Interface changes in a minibinder designed against a Vibrio Rrf2 family regulator

The target was an Rrf2 family transcriptional regulator from the Vibrio harveyi group, possibly a single domain of the full protein. Its binding site was largely helical and combined the N-terminal region with helices from the C-terminal half.

Target sequence: MKLTTKAAATVNILVTLIQIQEETGREWIAAKSIVERIGVSGQHIEQIFRLLREKNIVESRRNAGYRVDMNASLLSVFEAIDFKSKSAIHQQENKPWEVVSEMIRSQFSYMTIGELAIASHISACMDKVK

Starting design, an 82-residue minibinder: HRTERQIASLMVALFELILQRIAAAVGLPEKAFERMRKKFRKAYERFKSSSDNDLDKFLDELEKILEELFKLAAEIAKKKSS

The starting design met the site through its first and third helices. All structures and effects described here were computed from models of the interface, and none was measured. Each round altered binder residues in the working design, the best obtained up to that point.

Round 1. Judged against the starting design, L59E with L66I conferred greatly diminished predicted binding. L59 and L66, both in helix 3, had rested against target L3 and I104, respectively. The variant could not be placed reliably on the target, so its contacts were unknown. A charge beside the nonpolar target L3 may have been costly.

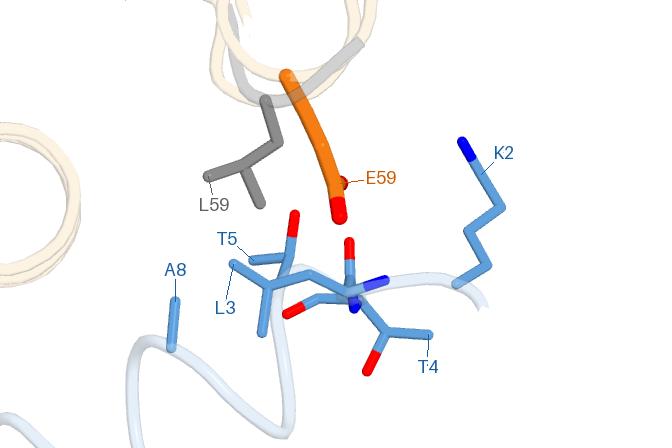
L59E near target K2, L3, T5 and A8, with the variant laid onto the earlier pose (old side chain gray, new one orange, target residues blue). Dashes in these pictures mark polar contacts in a single prediction; the discussion ignores those that don't recur across predictions.

Round 2. What I7T and F70K produced was weaker predicted binding. In helix 1, T7 kept the contacts of I7 with target A8 and N12 and added a hydrogen bond to N12, but lost A9. In helix 3, F70 had covered target M103, I104 and Q107, whereas K70 met V100 and I104. Both changes reduced hydrophobic surface, which the new bond apparently did not offset.

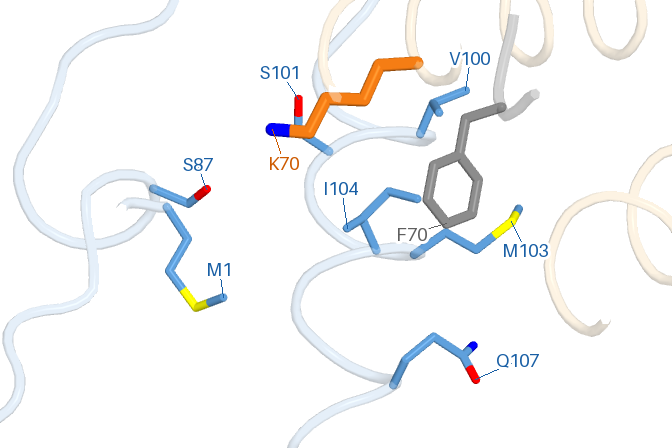
F70K beside target V100, M103, I104 and Q107.

Round 3. When I7F and R21F were introduced, predicted binding declined sharply. I7 had fitted against target A8, A9 and N12, while R21, further along helix 1, had lain against target M111 and formed a salt bridge with E115. No dependable pose emerged. Phenylalanine could not supply that salt bridge and may have been too bulky at position 7.

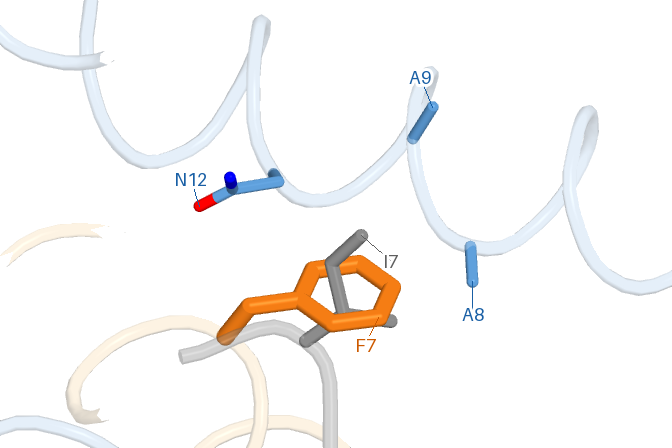
I7F with target A8, A9 and N12.

Round 4. Compared with the working design, E63N with K78A conferred improved predicted binding, and both changes were carried forward. In helix 3, N63 gave up the salt bridge of E63 to target K2 but still touched that residue, and it kept both the contact with target L3 and the hydrogen bond to its backbone. A short, neutral amide may suit this backbone better than a carboxylate, which is costlier to remove from water. Position 78 had no stable contact before or after, although its contribution could not be excluded. Elsewhere, binder R2 gained a hydrogen bond to the backbone of target R37, A13 reached target A119 and S120, and L14 lost target L74, F108 and M111.

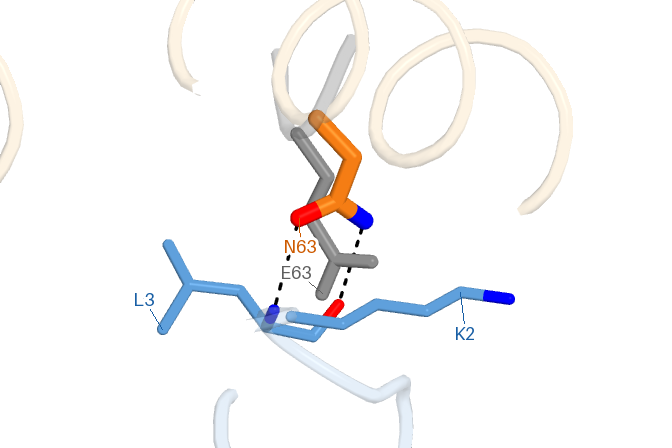
E63N beside target K2 and L3, with the old binder laid onto the new pose.

Round 5. The result of L62Q and A74V, both in helix 3, was much weaker predicted binding. L62 had only grazed target L3, and Q62 made no lasting contact. V74 extended the contact of A74 with target V100 to P96 and W97, while binder I22 lost target Q107. The added contacts did not explain the decline. Glutamine may have disturbed the binder's own packing, or valine may have displaced the helix.

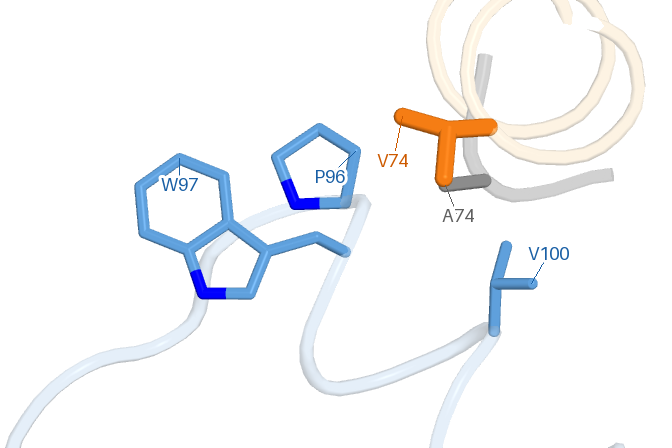
A74V against target P96, W97 and V100.

Round 6. With R2W and L14M in helix 1, predicted binding declined. W2 lost the hydrogen bond from R2 to the backbone of target R37 and found no stable replacement. M14 kept the contact of L14 with target L3 and also reached L74, F78 and L116, but binder L59 lost target A8. The longer methionine may have unsettled nearby packing, though its effect could not be separated from that of tryptophan.

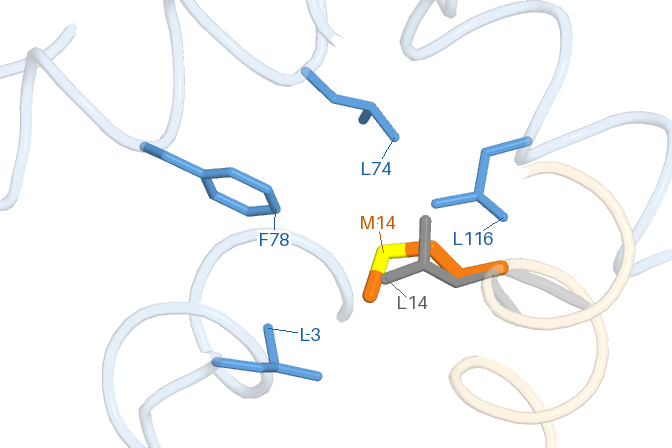
L14M among target L3, L74, F78 and L116.

Round 7. Relative to the working design, I7T with N63Q conferred diminished predicted binding. T7 again gained a hydrogen bond to target N12 and lost A9. Q63 bonded to the backbone of target M1, giving up the bond N63 had made to L3 and its contacts with K2 and L3. The extra methylene probably carried the amide past its former partner, although I7T had now appeared in both this decline and that of round 2.

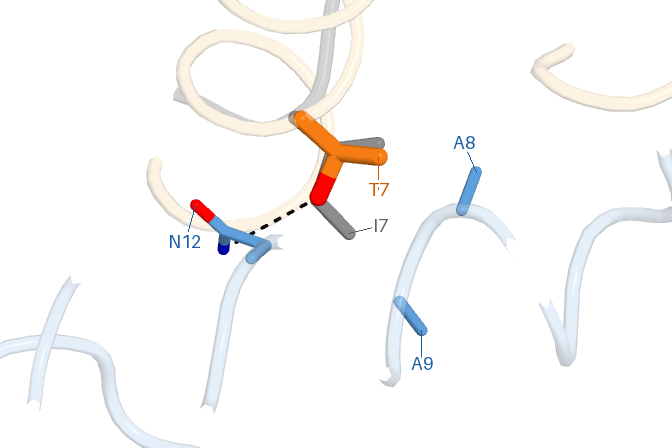
I7T beside target A8, A9 and N12.

Round 8. What Q6A and L14Y produced was far weaker predicted binding. In helix 1, Q6 had brushed target N12 and I38, and A6 brushed only N12. Y14 reached beyond target L3 to L74, F78, F108 and M111, while binder V26 and A74 lost target M103 and V100, respectively. A large ring with a polar hydroxyl may have fitted this hydrophobic pocket poorly and shifted the binder.

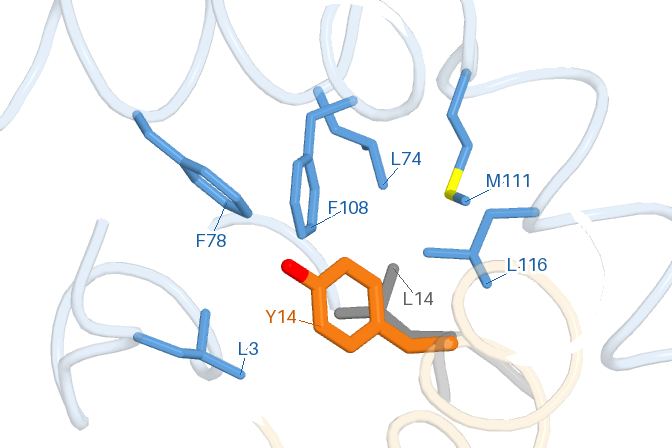
L14Y among target L3, L74, F78, F108 and M111.

Round 9. When L62F and L66I were introduced into helix 3, predicted binding fell. F62 turned a marginal contact with target L3 into a full one, but binder L14 lost its own contact with that residue. Position 66 had no stable target contact in this working design or the variant. The ring may simply have displaced L14, and the β-branched isoleucine may have suited the helix less well.

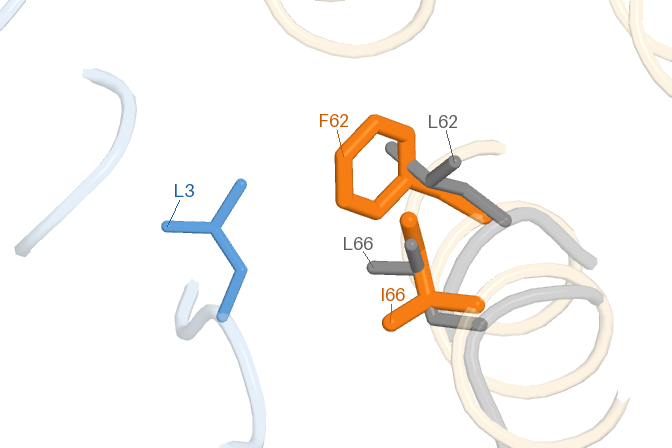
L62F and L66I with target L3.

Round 10. Judged against the working design, R2K with R21Y conferred essentially no change in predicted binding, and the pair was not retained. Binder K2 lost the hydrogen bond to target R37 and barely reached that residue. Y21 kept target M111, exchanged Q107 for Y110, and replaced the salt bridge to E115 with a hydrogen bond. Unless the changes offset each other, this suggested that the bond to R37 was dispensable and that tyrosine could stand in for arginine at position 21.

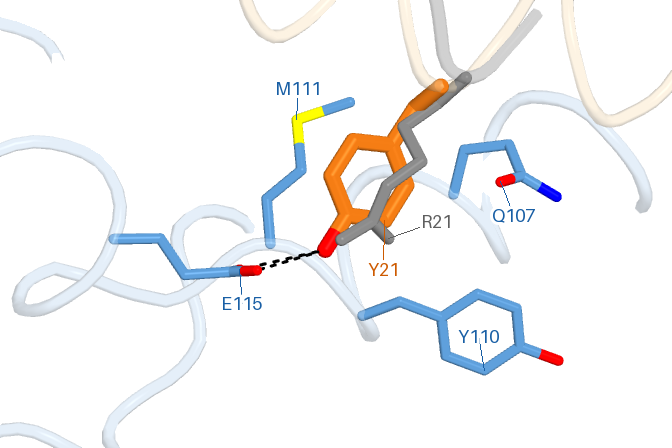
R21Y beside target Q107, Y110, M111 and E115.

Round 11. The outcome of D56E and L59S in helix 3 was much weaker predicted binding. E56 preserved the hydrogen bond of D56 to target T5 and lay closer against that residue. S59 bonded to the backbone of target L3 but gave up the packing of L59 against T5 and A8, and binder R2 lost its bond to target R37. Removal of the leucine's nonpolar bulk was a plausible cause, consistent with round 1.

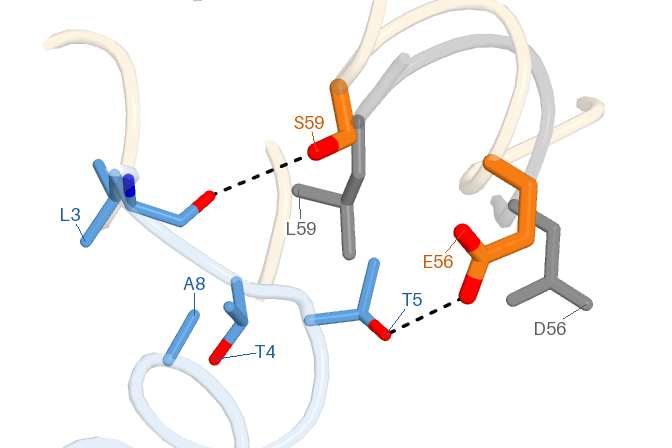
L59S and D56E near target L3, T5 and A8.

Round 12. On introduction of Q6S and L10A into helix 1, predicted binding improved, and both changes were carried forward. Where Q6 had only skimmed target N12 and I38, S6 formed a hydrogen bond to N12 and settled against I38. A10 kept target N12 but relinquished the contacts of L10 with V11, V15 and L116. Binder M11 gained target V11, while R2 and D56 lost their hydrogen bonds to the target. Smaller side chains on successive turns may have let the helix seat more closely, but neither change was tested alone.

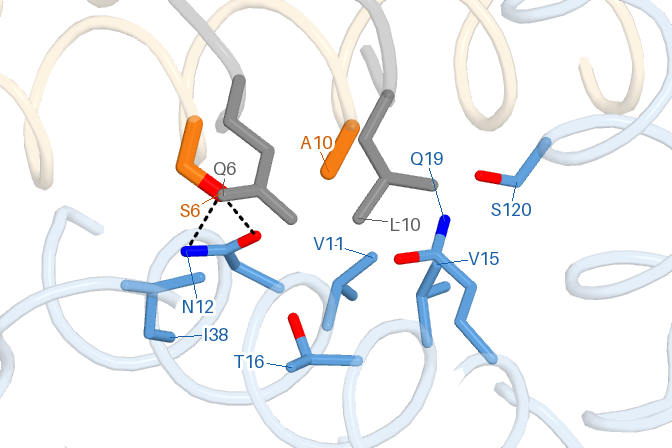
L10A and Q6S beside target V11, N12, V15 and I38.

Round 13. Compared with the new working design, L59G with A74S conferred greatly diminished predicted binding. G59 lost the contacts with target T5 and A8, whereas S74 still touched target V100 as alanine had. Binder M11 also lost target V11. Glycine removes the side chain and tends to destabilize helices, so position 59 was the likelier source.

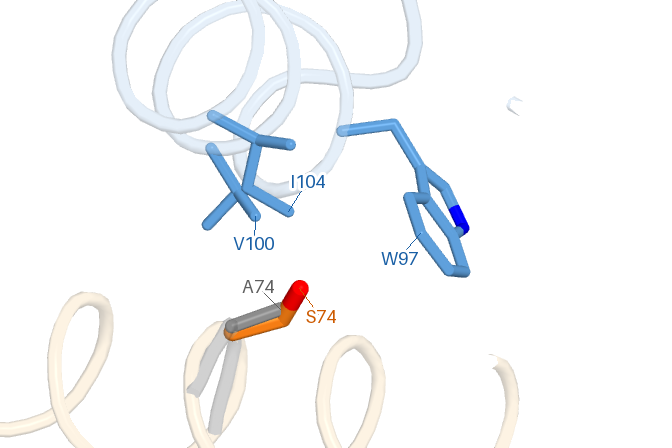
A74S near target W97, V100 and I104.

Round 14. What D56L and N63L produced was far weaker predicted binding. D56 had been at the margin of target T5, while N63 had lain against target L3 and bonded to its backbone. The variant's placement was too uncertain to assign contacts. A leucine side chain cannot form that hydrogen bond, which may have left the target's N-terminal segment unanchored.

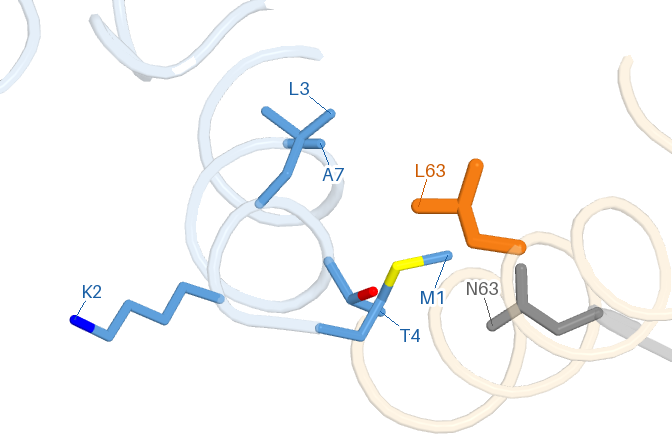
N63L with target M1, K2, L3 and T4.

Round 15. When A13L and M36L were introduced, predicted binding dropped steeply. In helix 1, A13 had sat against target A119 and S120, whereas L13 met L116 and A119. Position 36, in helix 2, had no stable target contact in either form. Despite some gains nearby, binder I7, M11 and L14 lost target N12, V11 and L116, respectively, suggesting that the larger residue had pushed helix 1 out of position.

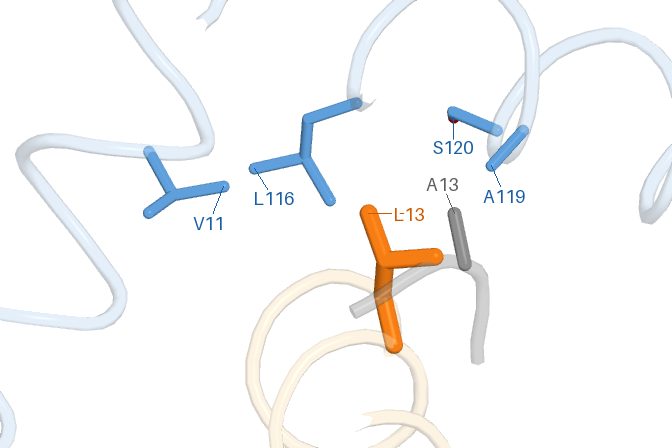
A13L beside target V11, L116, A119 and S120.

Round 16. Relative to the working design, R2E with V26T conferred diminished predicted binding. R2 had rested on target I38, whereas E2 made only glancing contact with R37 and I38. At the far end of helix 1, T26 lost the contact of V26 with target M103, and binder I22 and F70 lost target Q107 and F108, respectively. A negative charge near target E36 and a hydroxyl facing methionine could each have contributed.

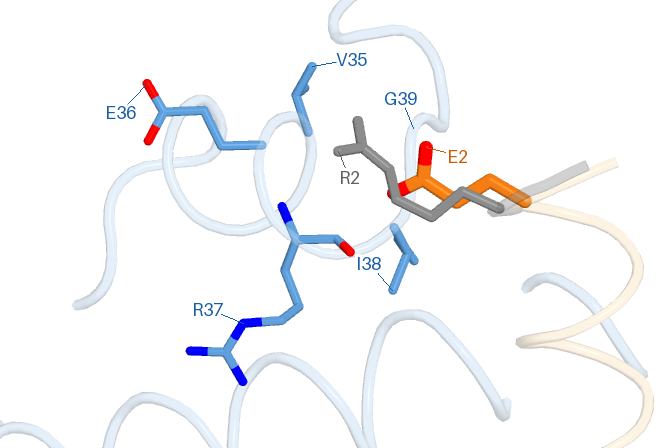
R2E near target E36, R37 and I38.

Round 17. The effect of V12L and R21H in helix 1 was much weaker predicted binding. Position 12 remained at the fringe of target S123. H21 kept target M111 and gained Q107, but lost the bond to the Y110 backbone and replaced the salt bridge to E115 with a hydrogen bond. Binder I7, L59 and N63 lost packing against target A9, A8 and L3, respectively. Since tyrosine had been tolerated without the salt bridge, histidine's shorter reach or the added bulk at position 12 seemed likelier causes than charge alone.

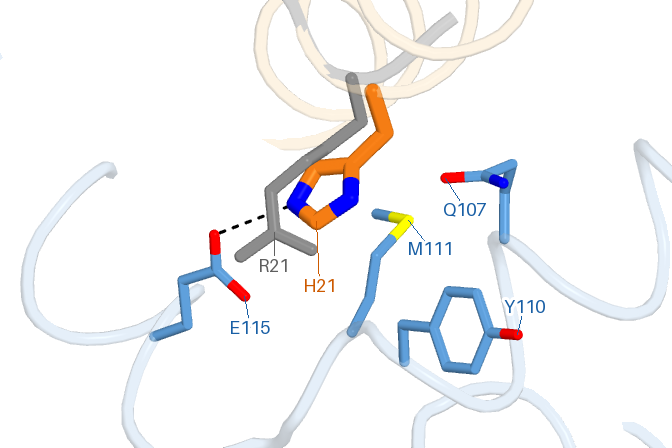
R21H beside target Q107, Y110, M111 and E115.

The best design overall was that of round 12, carrying Q6S, L10A, E63N and K78A. Its predicted binding was far better than that of the starting design, and its interface was modelled with confidence.

Final design: HRTERSIASAMVALFELILQRIAAAVGLPEKAFERMRKKFRKAYERFKSSSDNDLDKFLDELNKILEELFKLAAEIAAKKSS

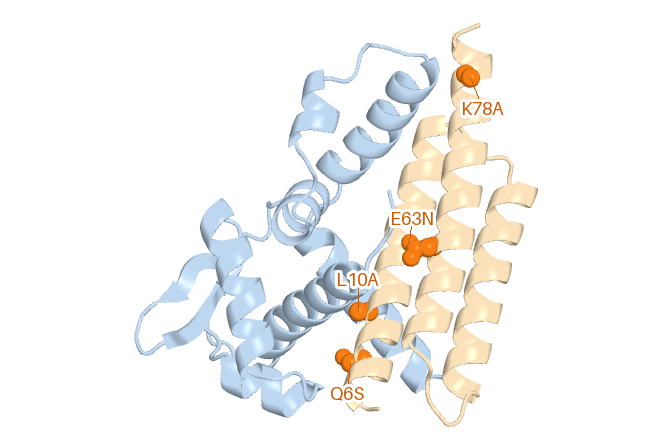
The final complex, with the target pale blue, the binder pale orange and the side chains that differ from the start as orange spheres.

Because changes came in pairs, the preferences at individual positions remained inferences. In helix 1, the predictions favored small residues at the closest approach: S6 bonding to target N12, A10 beside it, and A13 against target A119 and S120. They favored aliphatic residues among these, with I7 against target A8, A9 and N12, and L14 against target L3 and L116. Position 21 appeared to need a long side chain that could lie along target M111 and bond to E115, as arginine and tyrosine did.

In helix 3, the predictions favored L59 against target T5 and A8, the short amide of N63 at the target L3 backbone, F70 against target I104 and F108, and A74 against target V100. They weighed against enlarging positions 13 and 14, replacing I7, putting glycine or a polar residue at 59, using glutamine or leucine at 63, and making positions 26 or 70 polar. Overall, a close fit was favored over simply touching more of the target.